# Substitutions in a nanobody against a Chishuiella changwenlii protein

The target is the Por secretion system C-terminal sorting domain-containing protein from Chishuiella changwenlii.

Target sequence: MKHVILFLSFFILTLGTASAQSRFDQDKAPISLYPNPASVSFTVKFESPSKINTVAVYSIIGNEVMSKKYEGNSKLNFNIQSLKKGKYIVRVFNNDGSTETLSLIKN

Starting nanobody, numbered sequentially along the chain: EVQLVESGGGLVQPGGSLRLSCAASGGISSNDDIGWFRQAPGKEREFVAAIYLFVKHTAYADSVKGRFTISADNSKNTAYLQMNSLKPEDTAVYYCAKRLGRGRYDWGQGTLVTVSS

All structures and binding outcomes here come from computed models of the complex, not from measurement.

1. V55A, in the binder's CDR2, is predicted to diminish binding sharply. In the starting design, our first template, V55 rests against Y58 on a target strand. With alanine there, the model cannot place the nanobody reliably. Valine's two methyl groups probably supply packing against the ring that alanine is too short to reach.

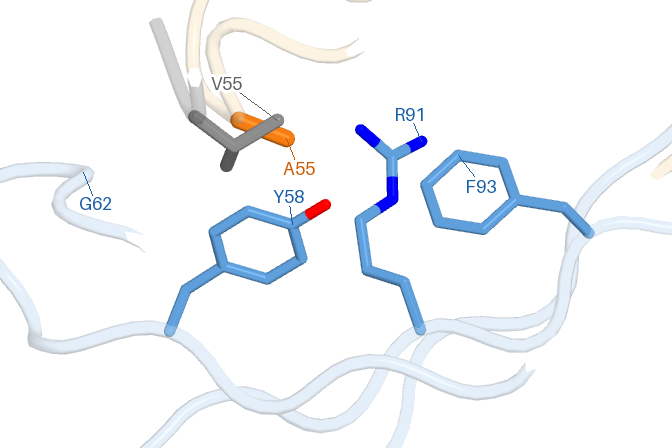
V55A near target Y58, R91 and F93, with the old side chain in gray, the new one in orange and target residues in blue. Throughout, dashed lines are the polar contacts of just the one model drawn; a bond that most other predictions lack is treated as absent in the text.

2. D33L in CDR1, together with F54Y in CDR2, scores far below the template. Binder D33 forms a salt bridge with target R91, and F54 lies against the target loop at I61 and G62. Leucine cancels the charge, while tyrosine brings a hydroxyl to a largely nonpolar contact. Either could be costly, and the variant has no dependable pose to inspect.

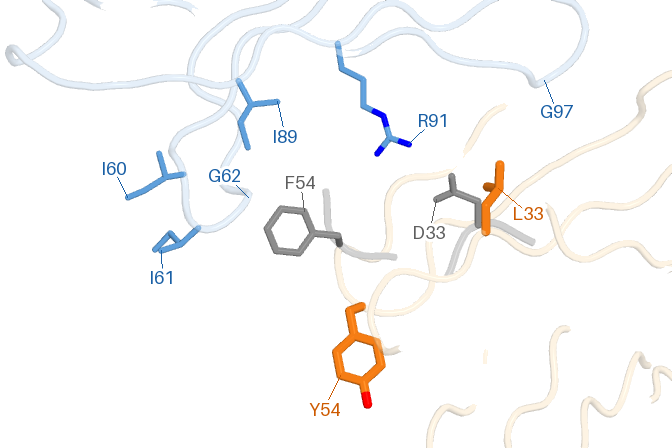
D33L and F54Y, overlaid on the template's pose, with target I61, G62 and R91.

3. The variant with Y52M and F54T is much less likely to bind, by the model. Binder Y52 sits against target F93 and T99 and hydrogen-bonds to the backbone of G97. Methionine lacks both its ring and its hydroxyl, and threonine offers the target loop far less surface than F54. No clear docking emerges, plausibly because CDR2 loses two aromatic contacts at once.

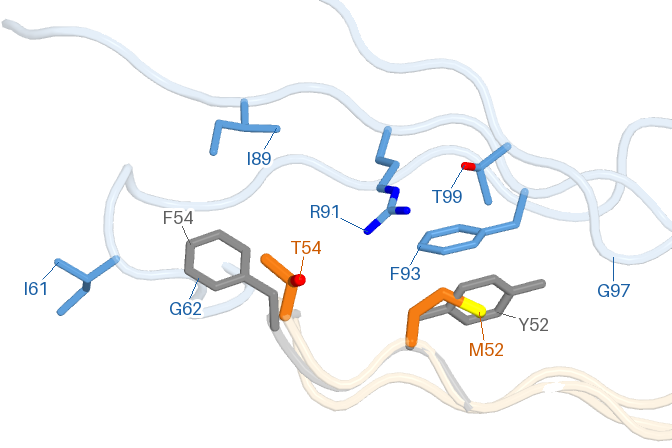
Y52M and F54T on the template's pose, among target I61, G62, F93, G97 and T99.

4. Pairing V55R with H57D is expected to hurt binding badly. Both template residues meet aromatic side chains on the target's strands, V55 at Y58 and H57 at F93. The variant's placement is uncertain, but a long cation and a short carboxylate may be poor replacements against those rings, since charges are expensive to take out of water.

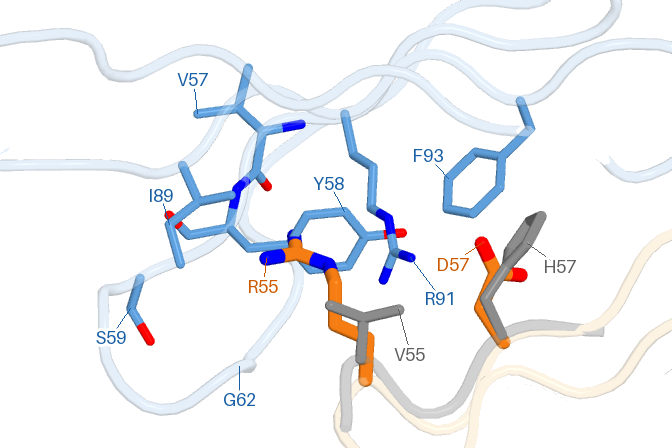
V55R and H57D, superposed on the template's pose, beside target Y58, R91 and F93.

5. With Y52I alone, the nanobody is expected to be a far weaker binder. The model finds no convincing arrangement to replace the one in which tyrosine touches target F93, T99 and G97. Isoleucine is hydrophobic, but its side chain is branched, shorter and unable to hydrogen-bond, which suggests that position 52 needs more than nonpolar bulk.

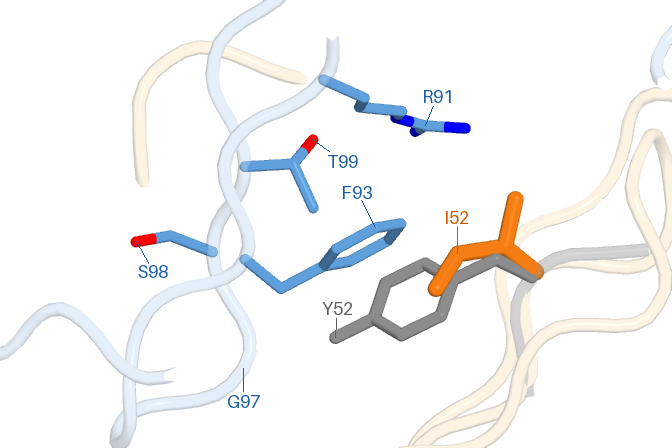
Y52I in the template's pose, facing target F93, G97 and T99.

6. S29Y with Y52F is predicted to cause a large drop in binding. Binder S29, in CDR1, has no consistent target contact. Phenylalanine keeps the ring of Y52 but drops the hydroxyl that can bond to the target's G97 backbone. That loss is a tempting explanation, though the complex is poorly defined and the bulky new Y29 could also contribute.

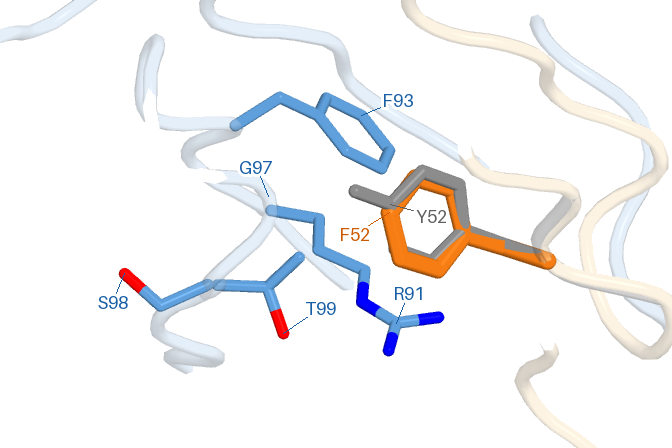
Y52F, placed on the template's pose, with target F93, G97, S98 and T99.

7. G103T, in CDR3, is predicted to boost binding greatly. Neither glycine nor threonine holds a persistent target contact, so direct interactions do not explain the gain. The pose shifts, and in the new arrangement the neighboring binder R102 forms a salt bridge with target E100. Threonine allows fewer backbone conformations than glycine and may steady the loop in a useful shape. This variant becomes the template.

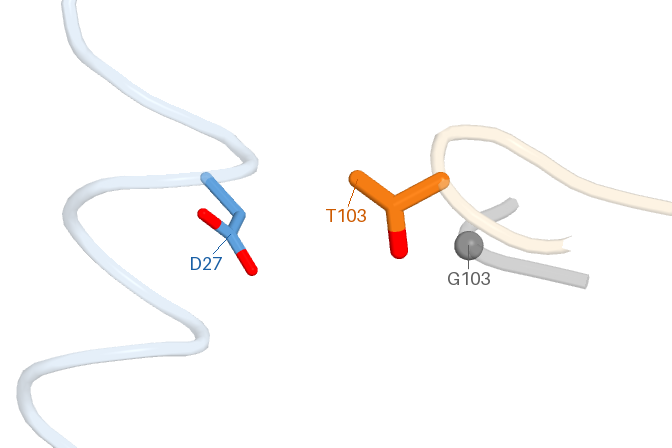
G103T near target D27, with the earlier binder laid onto the new pose.

8. R99H, also in CDR3, scores far below the new template. Binder R99 lies close to target R91, an apparently unfavorable pairing of positive charges. Histidine instead settles against target S98 and T99 as the pose shifts. These contacts do not account for the loss, and they show that relieving a repulsion need not improve the whole complex.

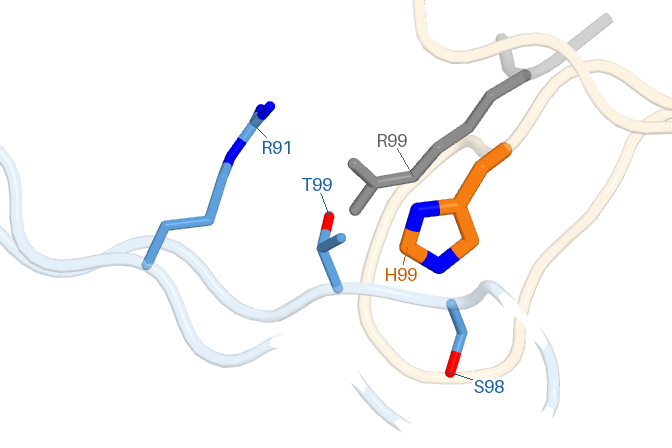
R99H beside target R91, S98 and T99.

9. Combining Y52F and R102I makes binding much less likely, by the model. Two polar links are at stake: the hydrogen bond from binder Y52 to the target's G97 backbone, and the salt bridge from binder R102 to target E100. Neither replacement can make its predecessor's bond, and the variant has no well-defined position on the target. How the cost divides between them is unknown.

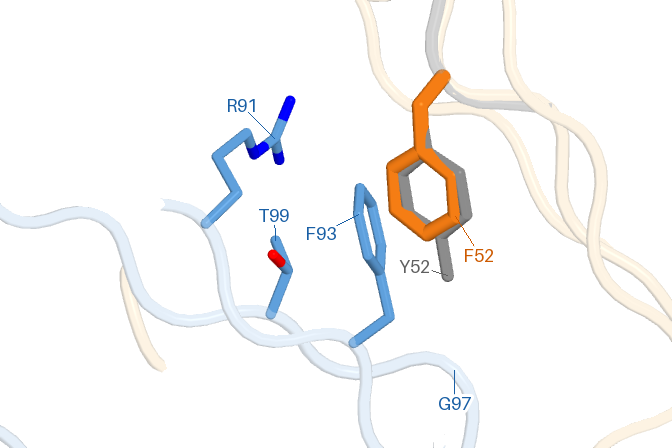
Y52F, overlaid on the template's pose, near target R91, F93, G97 and T99.

10. V55Q plus H57W is expected to give a much weaker binder. In the template, V55 contacts target Y58 and R91, and H57 contacts target F93. The variant docks differently, with W57 against target I60, K87, I89 and S103, and Q55 just grazing target I89, T101 and S103. Tryptophan finds surface to cover, but this apparently does not make up for leaving the aromatic patch.

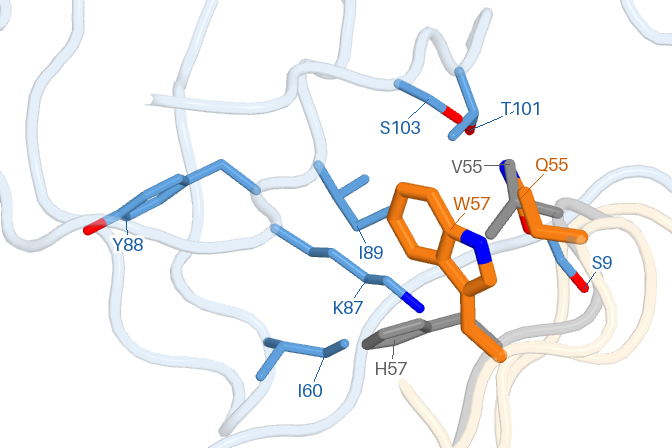
V55Q and H57W with target I60, K87, I89 and S103, the earlier binder superposed on the new pose.

11. F54P with R102K is predicted to diminish binding severely. Proline removes the ring that covers target I61 and G62 and constrains the CDR2 backbone. Lysine keeps the charge that R102 presents to target E100, but has less reach and lacks arginine's flat, forked tip. The model settles on no trustworthy complex, and either substitution could be responsible.

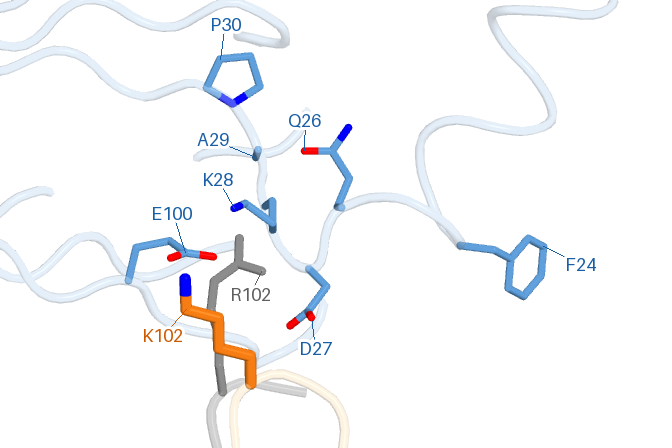
R102K alongside target D27, K28, P30 and E100.

12. K56R and H57R together are expected to help binding. Binder K56 only brushes target G62 and N63, whereas R56 hydrogen-bonds to N63. R57 keeps histidine's contact with target F93 and adds packing and a hydrogen bond at target T54. As the pose adjusts, binder F54 reaches target I89 and binder R99 bonds to target T99, while V55 loses its contact with target R91. Arginine's length and hydrogen-bond donors seem to suit the polar rim of the aromatic patch, though the two effects are not separated. Both substitutions enter the template.

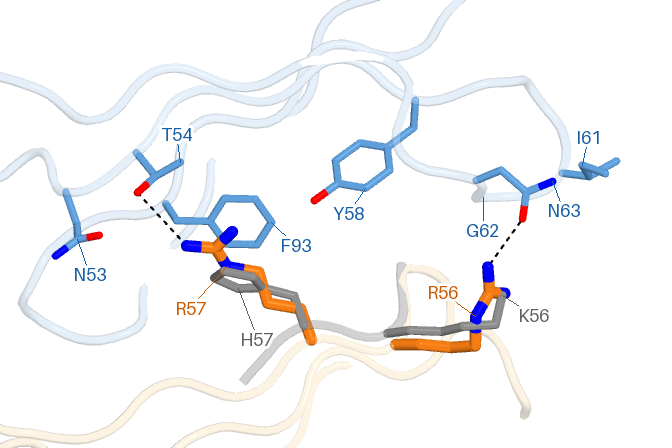
K56R and H57R with target T54, G62, N63 and F93.

13. The Y52T and R102K variant scores far below that template. Threonine is probably too short to span target F93, T99 and G97 as Y52 does, and lysine may not reproduce the packing and salt bridge of R102 at target E100. No reliable pose is found. Given the result for Y52I, the change at position 52 could be enough, so lysine's own effect remains unclear.

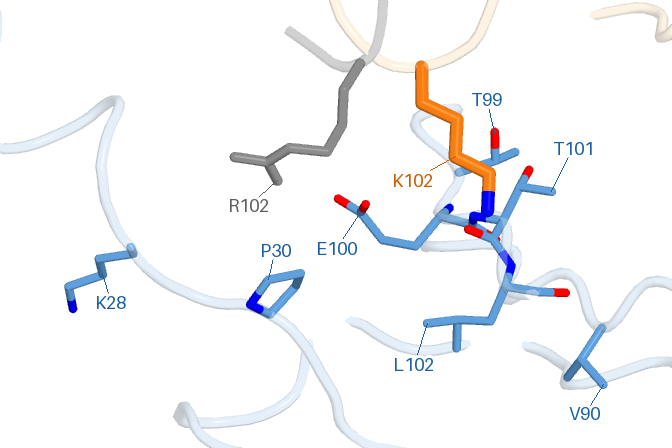
R102K on the template's pose, near target K28, T99 and E100.

14. T58K with R99M is more likely to bind than the template, by the model. Binder position 58 makes no lasting target contact before or after. M99 gives up arginine's hydrogen bonds to target T99 and only skims G97, but it also removes the positive charge beside target R91. The pose shifts, and binder R102 gains packing against target K28. Charge relief may contribute, although R99H suggests it is not sufficient, so methionine's flexible shape or an indirect effect of K58 may matter. Both substitutions are carried forward.

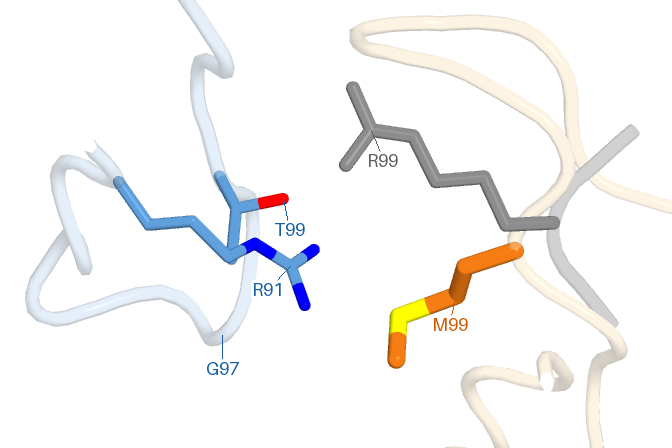
R99M near target R91, G97 and T99.

15. R57Y and R102N in combination are expected to hurt binding greatly. Binder R57 lies across target T54 and F93, while R102 leans on target K28 and E100 and pairs with the glutamate's charge. Asparagine is short and neutral, and a rigid tyrosine may not fit where arginine can bend. The variant cannot be docked with confidence, so both explanations are tentative.

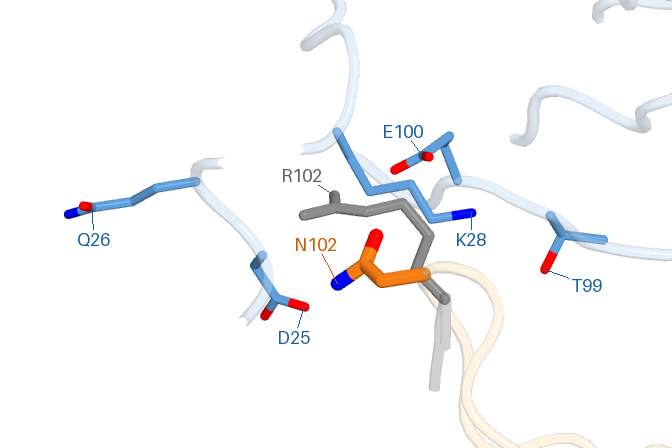
R102N, superposed on the template's pose, with target K28, T99 and E100.

16. R56K with T103F is expected to make a weaker binder. R56 hydrogen-bonds to target N63 and the G62 backbone, and lysine keeps no regular contact there. In a shifted pose, binder position 103 trades glancing contacts with target D25 and K28 for equally light ones with K51, D96 and S98. The lost hydrogen bonds are a plausible cause, and the new ring seems to find little packing in return.

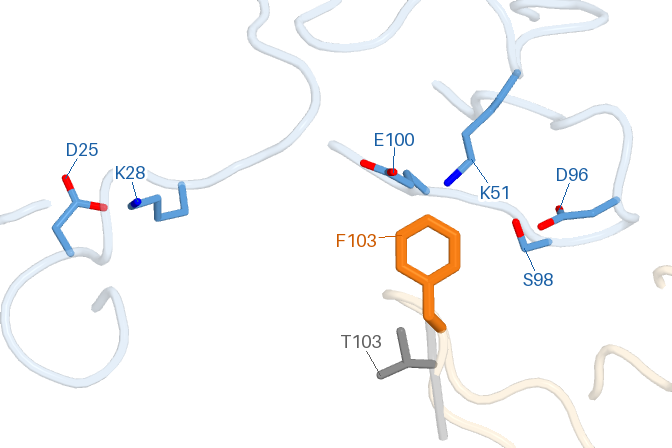
T103F among target D25, K28, K51, D96 and S98.

17. R56S paired with R102Y scores below the template. Serine loses the hydrogen bonds to target G62 and N63. Y102 lies against target K28, A29, P30 and E100 and bonds to the K28 backbone, but cannot form the salt bridge. Its broader contact apparently fails to offset the polar links lost at the two sites, though tyrosine is not tested alone.

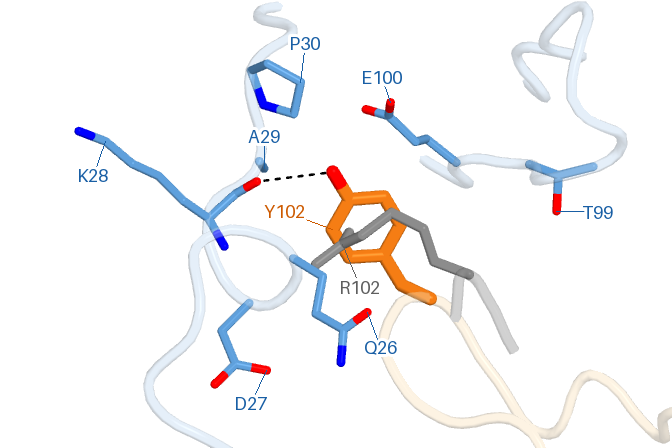
R102Y beside target K28, A29, P30 and E100.

18. F54D with R56K is predicted to diminish binding by a wide margin. D54 exchanges phenylalanine's packing at target I61, G62 and I89 for a salt bridge with R91, and K56 again lets go of the target loop. The pose shifts: binder R57 leaves target T54 and pairs with E64, binder G101 makes a backbone hydrogen bond with target T99, and R102 touches target S98. The new contacts presumably repay too little of the lost hydrophobic burial and R56 hydrogen bonding.

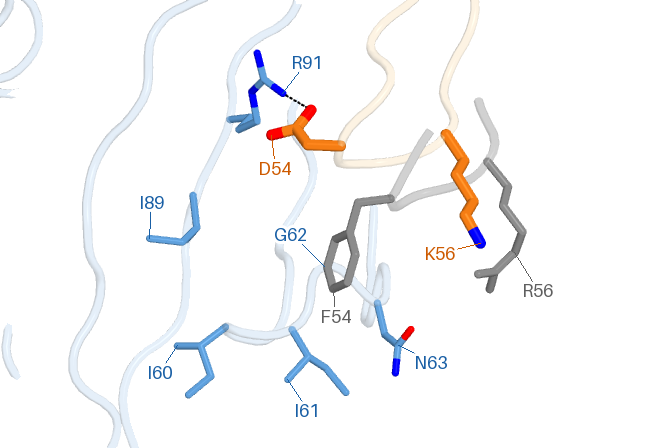
F54D and R56K with target I61, G62, N63, I89 and R91.

The best design overall is variant 14, which carries K56R, H57R, T58K, R99M and G103T. It is expected to be a far stronger binder than the starting nanobody, and its interface is modelled with confidence.

Final sequence: EVQLVESGGGLVQPGGSLRLSCAASGGISSNDDIGWFRQAPGKEREFVAAIYLFVRRKAYADSVKGRFTISADNSKNTAYLQMNSLKPEDTAVYYCAKMLGRTRYDWGQGTLVTVSS

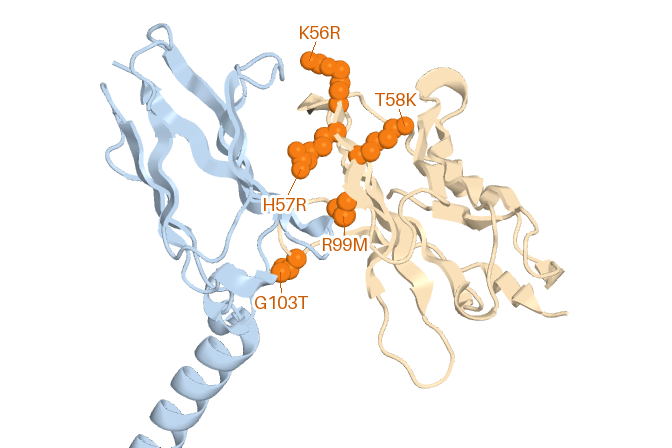
The whole final complex, with the target in pale blue, the binder in pale orange and side chains that differ from the start as orange spheres.

The predictions favor a binder whose CDR2 covers the target's exposed aromatic and aliphatic side chains. That means tyrosine at 52 for target F93, T99 and the G97 backbone, phenylalanine at 54 for target I61, G62 and I89, and valine at 55 for target Y58. The evidence is most direct at 52 and 55, where single substitutions bring large predicted losses. Framework F47 adds packing at target D96 and G97, but is never varied.

Around that core, the models prefer charged side chains with specific partners: aspartate at 33 for target R91, arginine at 56 for target G62 and N63, arginine at 57 across target T54 and F93, and arginine at 102 for target E100 and K28. These preferences all rest on paired substitutions. In CDR3, threonine is strongly favored over glycine at 103 despite little contact, and methionine is favored at 99 when accompanied by K58.

The predictions argue against shrinking V55, replacing Y52 or F54, putting histidine at 99, or assuming that lysine can stand in for arginine. They also disfavor variants that pick up new contacts while giving up the CDR2 packing or the polar links around it.